Researcher: How does an antibody grip a surface crowded with long, flexible arginines, mixed with acidic residues and small hydrophobic patches? That is the problem posed by this HTH arsR-type domain-containing protein from unclassified candidate division NC10.

The target sequence is: MKDMIRLLDALTNPTRMRLVRLLLREELCVCELVDALRTPQYKVSRHLSRLRNIGLVEARRNGRWMYYGIGRRVGLEGFHQDLLKVIDVHLNGSPEVRKDEIRLSRRLTMRRAGHCVVGKTCC

The starting antibody Fv is: VH: EVQLVESGGDLVKPGGSLKLSCAASRFTFSEYSMSWVRQTPDKRLEWVATINSYNGKTYYPDSVKGRFTISRDNAKNTLYLQMSSLRSEDTAMYYCARESFIPMEYWGQGTSVTVSS VL: DVVMTQTPLSLPVSLGDQASISCRSSQSVKNIFGNDQFHWYLQKPGQSPKVLMYKVSNRASGVSDRFSGSGSGTDFTLKISRVEAEDLGVYFCSQDTYSSVTFGAGTKLELK

Predicted starting complex, target first:
Amino acid sequence: MKDMIRLLDALTNPTRMRLVRLLLREELCVCELVDALRTPQYKVSRHLSRLRNIGLVEARRNGRWMYYGIGRRVGLEGFHQDLLKVIDVHLNGSPEVRKDEIRLSRRLTMRRAGHCVVGKTCC
Amino acid sequence: EVQLVESGGDLVKPGGSLKLSCAASRFTFSEYSMSWVRQTPDKRLEWVATINSYNGKTYYPDSVKGRFTISRDNAKNTLYLQMSSLRSEDTAMYYCARESFIPMEYWGQGTSVTVSS
Amino acid sequence: DVVMTQTPLSLPVSLGDQASISCRSSQSVKNIFGNDQFHWYLQKPGQSPKVLMYKVSNRASGVSDRFSGSGSGTDFTLKISRVEAEDLGVYFCSQDTYSSVTFGAGTKLELK
């Protein structure tokens, strides 16, 4: 019960929902998320910290960059898996998410050898 | 620069108990899920236990469930594995490993456990 | 549990050779989002294992571009374009799609 409520609470914020949606697709660094969401780095970092505290998102350092992704054990929790899948499907129609994805797609073309680079507005 | 140092491995008789420790440094220990993985004498790798960072939930394969207990002390940056009812097939090098969205991303140097009469 | 079958178990090479290691899983390692949760680890002589490739084709930090990973679902391949002395050791494949993490038996890359 407690883990279910913590997950639902985390997803009641529009920015956190948009972050989770992008991270379902790919492992991303903070700069890429900042540029995709057009949200200040300190806010993105704060939301990522909240998602990390509940285990929904995990981080890994690769060189000078911190990469974020959906936590490994989330896909093994039946409720978490089901909820994220339902939300993912219903976000496909969202204009706001579509804009996020277009900006992210453009930002990812800047990667060098598959690695994150400094963007226009952050890092 | 992640540093993981295991200790507590020993020679034990079947049915015995042993507690392993893993000292973690150079990262924020409390933010990461942690695992134990063992390498048997034939060099095969076997996952043994995981503890989540955010809720302390634990996971085990059937081969050790009910006999092994993973725990952590975030104040001491230390991971533990309490082993009981040890069997000869538990003989292995035991590694602690840090997890992220990549499992067992960083491994320690290992501590050796031998279970024999 | 998902059985991971590596071939070959031993791969003798000369420096500069190409090398290829295969891994087959007993069931698909795709998660519900379609991502293969499949990884390669390298254990060099006298060392603990280290992640080499993650999620099939992504090189870990510091891994040479001589390494490439490919495959999907149940069949995966690791390739080394030119073997160097630092590449010698035992390669393990792994999956974490299901509740248990499982590993292949290992492929020992060694000099002829």
């Amino acid at each position: 019960m407690k883990d279910m409520i913590r997950l639902l609470d985390a997803l009641t914020n529009p920015t956190r929902m948009r972050l989770v949606r992008l991270l379902l697709r790919e492992e991303l660094c903070v700069c890429e998320l900042v540029d995709a969401l057009r949200t200040p780095q300190y806010k993105v970092s704060r939301h990522l910290s909240r998602l990390r505290n509940i285990g929904l998102v995990e981080a890994r350092r690769n060189g000078r960059w911190m990469y974020y992704g959906i936590g490994r054990r989330v896909g093994l929790e039946g409720f978490h898996q089901d909820l994220l899948k339902v939300i993912d499907v219903h976000l496909n129609g969202s204009p706001e998410v579509r804009k996020d994805e277009i900006r992210l797609s453009r930002r990812l073309t800047m990667r060098r050898a598959g690695h994150c680079v400094v963007g226009k507005t952050c890092c | 620069e992640v540093q993981l140092v295991e200790s507590g491995g020993d020679l034990v008789k079947p049915g015995g108990s042993l507690k392993l420790s893993c000292a973690a440094s150079r990262f924020t220990f409390s933010e990461y899920s942690m695992s134990w993985v063992r390498q048997t004498p034939d060099k095969r790798l076997e996952w043994v236990a995981t503890i989540n960072s955010y809720n302390g939930k634990t996971y085990y394969p059937d081969s050790v469930k009910g006999r092994f207990t993973i725990s952590r002390d975030n104040a001491k940056n230390t991971l533990y594995l309490q082993m009981s009812s040890l069997r000869s097939e538990d003989t292995a090098m035991y590694y602690c490993a840090r997890e992220s969205f990549i499992p067992m991303e960083y491994w320690g140097q290992g501590t050796s456990v031998t279970v024999s009469s | 549990d998902v059985v991971m079958t590596q071939t070959p178990l031993s791969l003798p090479v000369s420096l500069g050779d190409q090398a290829s290691i295969s891994c087959r899983s007993s069931q698909s390692v795709k998660n519900i989002f379609g991502n293969d949760q499949f990884h390669w680890y390298l254990q060099k002589p006298g060392q603990s294992p280290k992640v080499l490739m993650y999620k099939v084709s992504n090189r870990a930090s510091g891994v040479s571009d001589r390494f490439s990973g490919s495959g999907s679902g149940t069949d995966f391949t690791l390739k080394i374009s030119r073997v160097e002395a630092e590449d010698l050791g035992v390669y393990f494949c792994s999956q974490d799609t299901y509740s248990s993490v499982t590993f292949g038996a290992g492929t020992k890359l060694e000099l002829k």

Modeller: Every structure and binding effect here is predicted, not measured. Numbering runs sequentially along each chain. H: and L: mark the antibody's heavy and light chains; unprefixed residues are the target's.

Researcher: Take glycine in place of H:Tyr32, tryptophan in place of H:Thr50, aspartate in place of H:Ser100 and leucine in place of L:Ser99. The tyrosine hydrogen-bonds to Arg52, the threonine and L:Ser99 to Arg73; H:Ser100 grazes the target.

Modeller: This candidate comes out behind in the prediction. The pose shifts, and the aspartate bonds to Arg61's backbone. Losing the Arg52 and Arg73 hydrogen bonds may outweigh that.

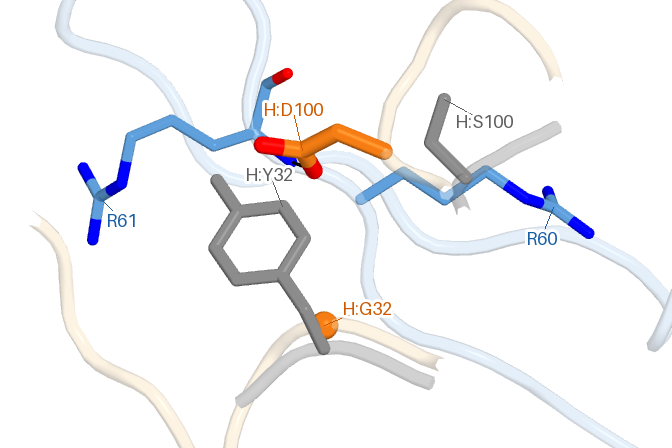
Aspartate in place of H:Ser100 and glycine in place of H:Tyr32 near Arg60 and Arg61, old binder overlaid on the new pose, with old side chains gray, new ones orange and target residues blue. Dashes in these pictures mark polar contacts in a single prediction; the description keeps to bonds found in a majority of the models.

Researcher: What about threonine in place of H:Asn52, asparagine in place of H:Ser100, proline in place of H:Phe101 and valine in place of L:Asp96? The first two make glancing contacts, the phenylalanine lies against Glu27, Glu58–Arg60 and Tyr67–Gly69, and the aspartate pairs with Arg72.

Modeller: Predicted affinity falls sharply, and no reliable pose emerges. Removing both a broad aromatic contact and a salt bridge is a plausible cause.

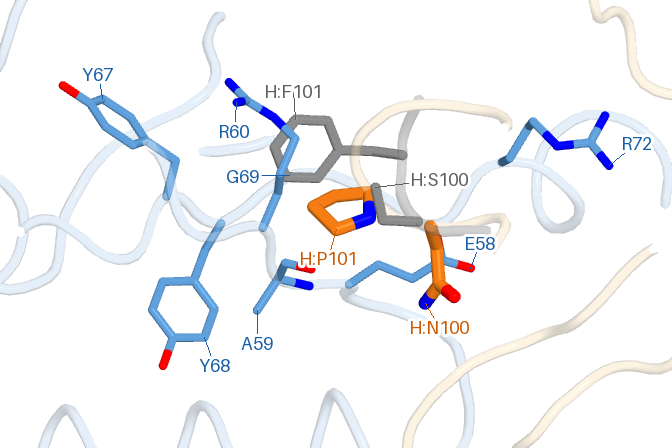
Proline in place of H:Phe101 and asparagine in place of H:Ser100, overlaid on the earlier pose near Glu58–Arg60 and Tyr67–Gly69.

Researcher: And threonine in place of H:Ser100, which skims Arg60, with lysine in place of L:Asn58, which touches nothing steadily?

Modeller: The pair is expected to enhance affinity and becomes the incumbent. Threonine rests on Arg60 and lysine forms a salt bridge with Glu26. Either the added methyl or the matched charge could help.

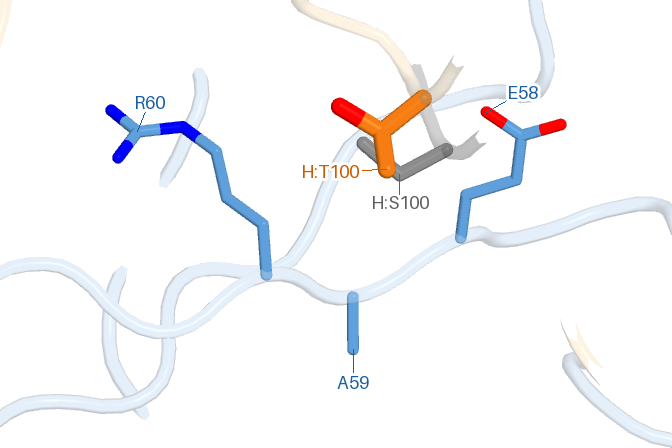
Threonine in place of H:Ser100 beside Glu58, Ala59 and Arg60.

Researcher: Consider leucine in place of L:Ile32, which contacts Gln81 and Lys85, and alanine in place of L:Tyr98, which has no steady partner.

Modeller: The prediction is level with the incumbent, which stays. Leucine keeps Gln81 and bonds to Lys85 through its backbone, while alanine brushes Leu76, apparently an even trade.

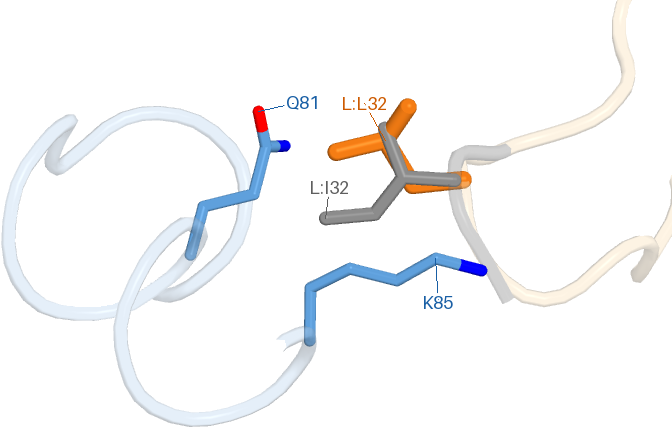
Leucine in place of L:Ile32 beside Gln81 and Lys85.

Researcher: Suppose that leucine comes with asparagine in place of H:Gly56, glycine in place of H:Thr100 and aspartate in place of L:Asn35. H:Gly56 lacks contacts, the threonine touches Arg60, and L:Asn35 bonds to Leu24's backbone.

Modeller: It comes out far behind in the prediction, without a trustworthy pose. Leucine was tolerated before, so suspicion falls on the others, perhaps through altered loop shapes.

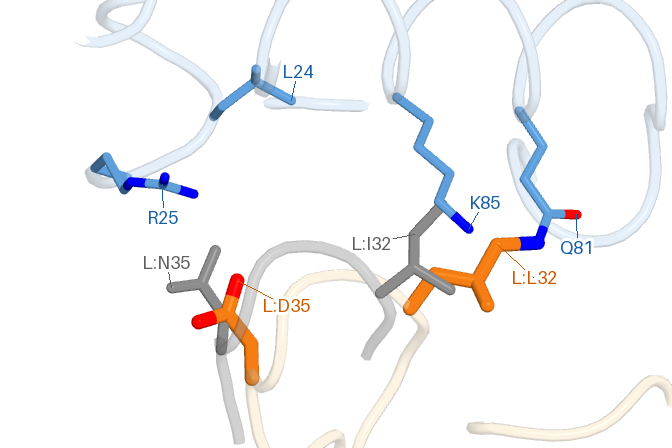
Leucine in place of L:Ile32 and aspartate in place of L:Asn35, with Leu24, Arg25, Gln81 and Lys85.

Researcher: How about tyrosine in place of H:Glu31, tryptophan in place of H:Thr50, glutamine in place of L:Ile32 and histidine in place of L:Tyr54? The old residues meet Arg52, Arg73, Gln81 with Lys85, and Arg60, respectively.

Modeller: Expected affinity hardly moves. The new tyrosine and tryptophan lie against Arg52 and Arg73, glutamine bonds to Gln81's backbone, and histidine to Glu27. These may compensate for the lost polar contacts.

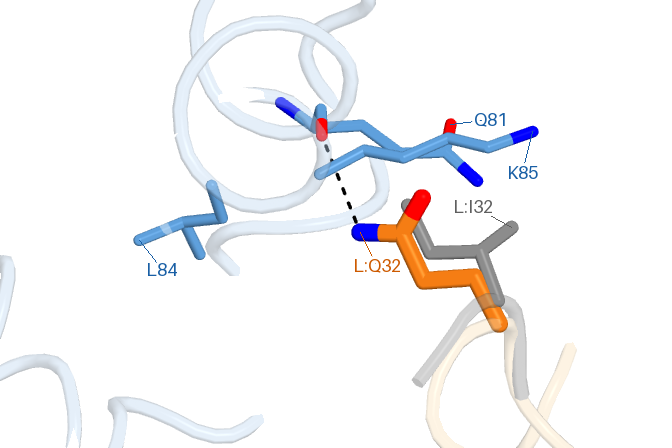
Glutamine in place of L:Ile32 near Gln81, Leu84 and Lys85.

Researcher: Take lysine in place of H:Glu31, Arg52's salt-bridge partner, and valine in place of H:Ile102, which touches Arg60. Add leucine in place of L:Ile32 again, and glutamate in place of the uninvolved L:Tyr98.

Modeller: The prediction is a tie. Lysine packs against Arg52 despite their like charges, valine keeps Arg60, and glutamate finds no partner. The H:Glu31 salt bridge seems dispensable.

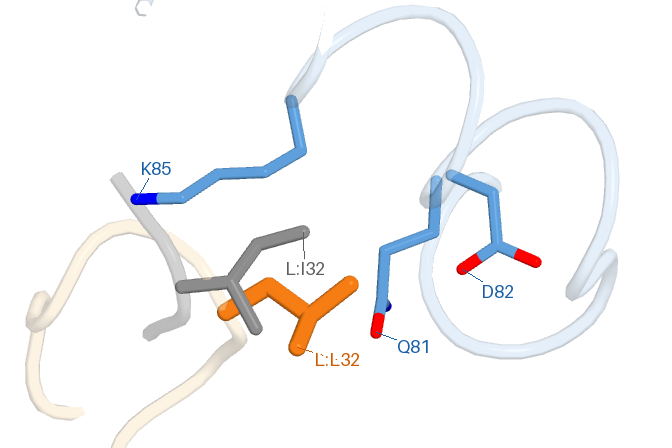
Leucine in place of L:Ile32 near Gln81, Asp82 and Lys85.

Researcher: What of lysine in place of H:Asn55, glutamine in place of H:Thr100, valine in place of L:Arg59 and histidine in place of L:Val101? The threonine sits on Arg60; the others graze Asp3, Ala113 and Arg73, respectively.

Modeller: Together they are expected to reduce affinity. Lysine pairs with Asp3 but approaches Arg6, glutamine moves to Glu58, and histidine bonds to Arg72 and Arg73. Repulsion or the lost Arg60 contact may outweigh those gains.

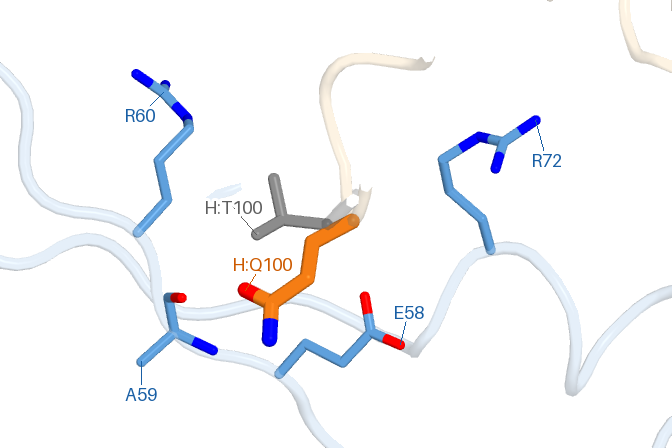
Glutamine in place of H:Thr100 among Glu58, Arg60 and Arg72.

Researcher: And arginine in place of L:Thr97, which lacks a partner, with glutamate in place of L:Ser99, whose backbone bonds to Arg73?

Modeller: Predicted affinity is essentially unchanged. Arginine only brushes Leu76, and the Arg73 bond survives, probably because the backbone supplies it.

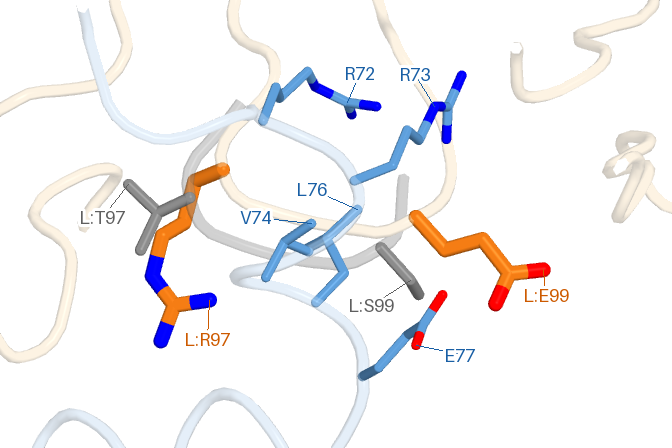
Glutamate in place of L:Ser99 and arginine in place of L:Thr97 near Arg73 and Leu76.

Researcher: Combine leucine in place of L:Ile32 and alanine in place of L:Tyr98 with isoleucine in place of H:Asn52, which grazes Arg73, and phenylalanine in place of H:Met104, which makes no contact.

Modeller: This comes out ahead in the prediction, and all four carry forward. Isoleucine packs against Arg73; phenylalanine has no steady target contact. The light-chain pair alone was neutral, which points to the heavy-chain swaps, perhaps through hydrophobic contact with the arginine's carbon chain.

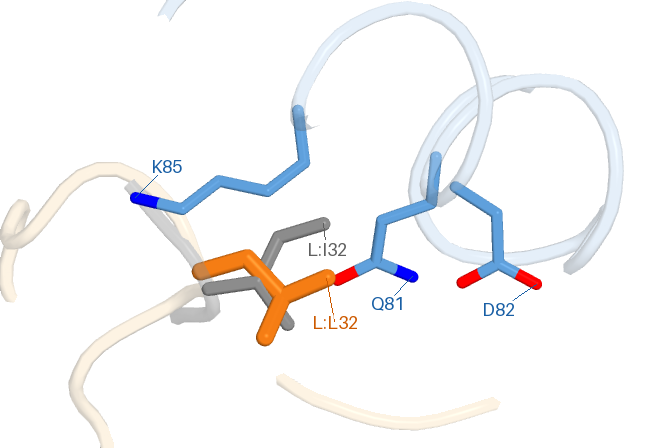
Leucine in place of L:Ile32 with Gln81, Asp82 and Lys85.

Researcher: Consider tyrosine in place of H:Asn55, now hydrogen-bonded to Asp3, and valine in place of H:Pro103, which rests on Arg72.

Modeller: The prediction puts it behind. Tyrosine touches Asp3 without the hydrogen bond, and valine scarcely reaches Arg72. Proline's rigidity may also be missed.

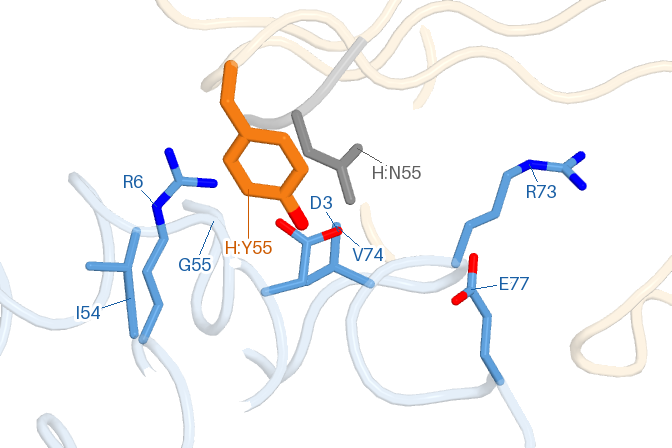
Tyrosine in place of H:Asn55 near Asp3, Arg6 and Arg73.

Researcher: What about aspartate in place of both H:Pro103 and H:Glu105, glutamine in place of L:Asn35 and glutamate in place of L:Ser100? The originals pack against Arg72, pair with Arg60, bond to Leu24 and graze Arg72, respectively.

Modeller: They are expected to reduce affinity. H:Asp103 takes over the Arg60 salt bridge, which the shortened H:Asp105 loses. Glutamine shifts to Arg25, and glutamate goes unpartnered. The extra charge seemingly fails to repay the lost packing.

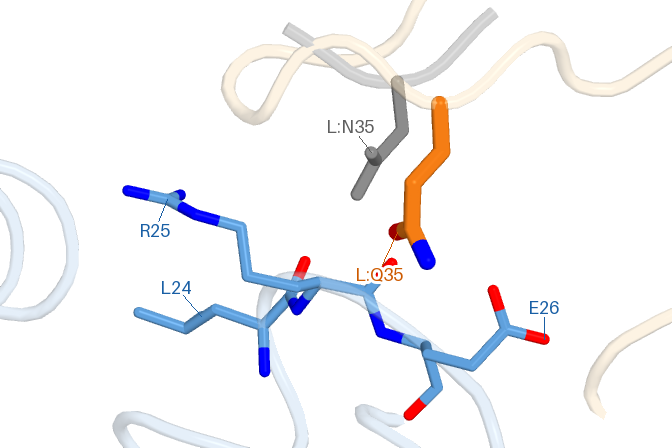
Glutamine in place of L:Asn35 beside Leu24, Arg25 and Glu26.

Researcher: Take arginine in place of H:Tyr54, which covers Ile54, Gly55 and Arg73, with glycine in place of H:Thr100, on Arg60.

Modeller: A large drop in affinity is predicted. Arginine keeps Ile54 and Gly55 but loses Arg73, while glycine gives up Arg60, and H:Glu105 stops packing there too. Both candidates with this glycine fare very poorly, suggesting a loosened loop, though neither isolates it.

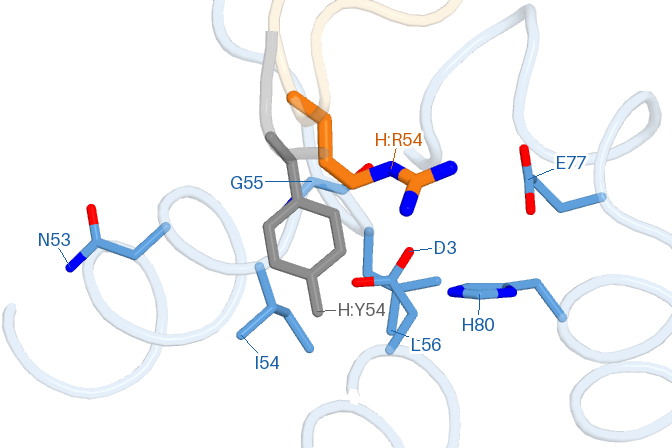
Arginine in place of H:Tyr54 near Ile54 and Gly55.

Researcher: How about leucine in place of H:Phe29, glutamate in place of L:Asn31, arginine in place of L:Lys55 and aspartate in place of L:Thr97? Only the lysine touches the target, lightly, at Glu27.

Modeller: The set is expected to enhance affinity and becomes the incumbent. Arginine bonds to Ile70's backbone, while H:Tyr32 gains packing on Arg52 and L:Leu32 on Arg72. The other three make no steady contact, so any contribution is probably indirect.

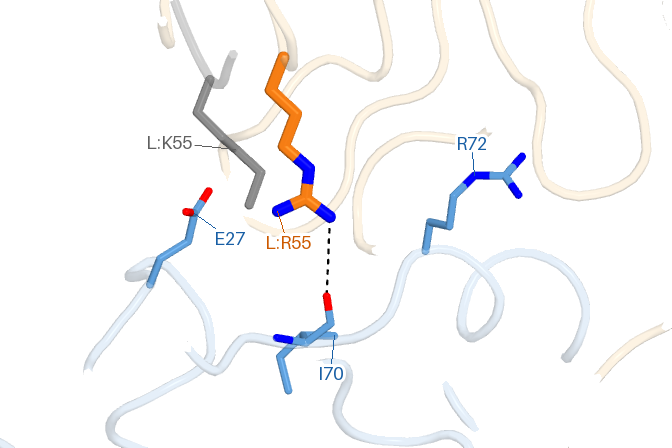
Arginine in place of L:Lys55 near Glu27, Ile70 and Arg72.

Researcher: And arginine in place of H:Phe101, spread across Glu27, Glu58–Arg60, Tyr68 and Gly69, with tyrosine in place of L:Gln37, which skims Arg72?

Modeller: It falls behind in the prediction. Arginine pairs with Glu27 and bonds to the Gly69 and Ile70 backbones, and tyrosine packs on Arg72. But contacts with Ala59, Arg60 and Tyr68 disappear, as does L:Arg55's bond. The flat ring probably fits better.

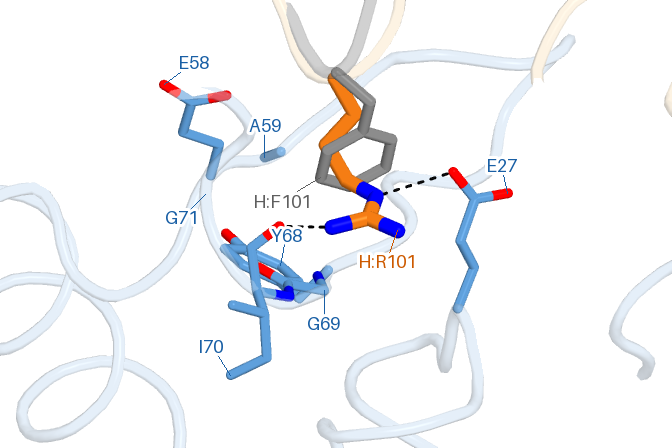
Arginine in place of H:Phe101 among Glu27, Glu58, Gly69 and Ile70.

Researcher: Consider threonine in place of H:Tyr54, glutamate in place of L:Asn35, and aspartate in place of both L:Arg59 and L:Val101. The tyrosine covers Ile54 and Gly55, the asparagine grazes Leu24 and Arg25, the arginine is free, and the valine brushes Arg72.

Modeller: This is expected to reduce affinity. L:Asp101 pairs with Arg72 and Arg73, but the other new acids find nothing, and threonine moves to Arg52 and Asn53. Uncovering the Ile54 patch and losing packing on Arg72 may cost more than the salt bridges return.

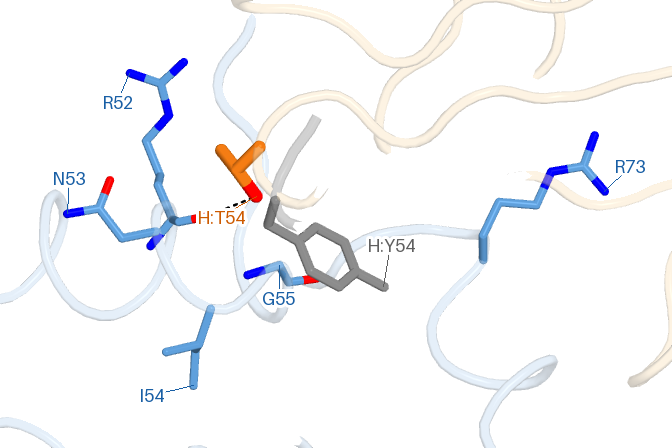
Threonine in place of H:Tyr54 near Arg52, Asn53, Ile54 and Gly55.

Researcher: Which design is best overall?

Modeller: The incumbent carrying L:Arg55, which comes out far ahead of the start in the prediction, with a confidently modelled interface.

Its sequence is: VH: EVQLVESGGDLVKPGGSLKLSCAASRFTLSEYSMSWVRQTPDKRLEWVATIISYNGKTYYPDSVKGRFTISRDNAKNTLYLQMSSLRSEDTAMYYCARETFIPFEYWGQGTSVTVSS VL: DVVMTQTPLSLPVSLGDQASISCRSSQSVKELFGNDQFHWYLQKPGQSPKVLMYRVSKRASGVSDRFSGSGSGTDFTLKISRVEAEDLGVYFCSQDDASSVTFGAGTKLELK

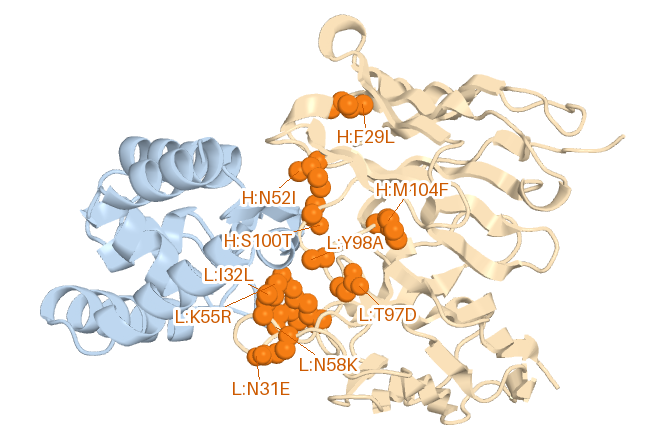
The final complex, target pale blue and binder pale orange, with side chains that differ from the start as orange spheres.

Researcher: What does this target want from a binder?

Modeller: The predictions favor arginines that are packed against as well as charge-paired. H:Thr100 and H:Glu105 hold Arg60, and H:Tyr32 holds Arg52. H:Pro103 and L:Leu32 press on Arg72 while H:Glu99 and L:Asp96 pair with it, and H:Ile52 lies against Arg73. Aromatic rings suit the surrounding patches: H:Phe101 across the strands, H:Tyr54 over Ile54, and L:Phe33 by Leu24 and Leu84. Basic L:Arg55 and L:Lys58 fit near Ile70 and Glu27.

Since swaps come in groups, individual effects remain inferences. Still, the predictions disfavor replacing H:Phe101, H:Tyr54 or H:Pro103, putting glycine in place of H:Thr100, and adding salt bridges at the expense of close packing.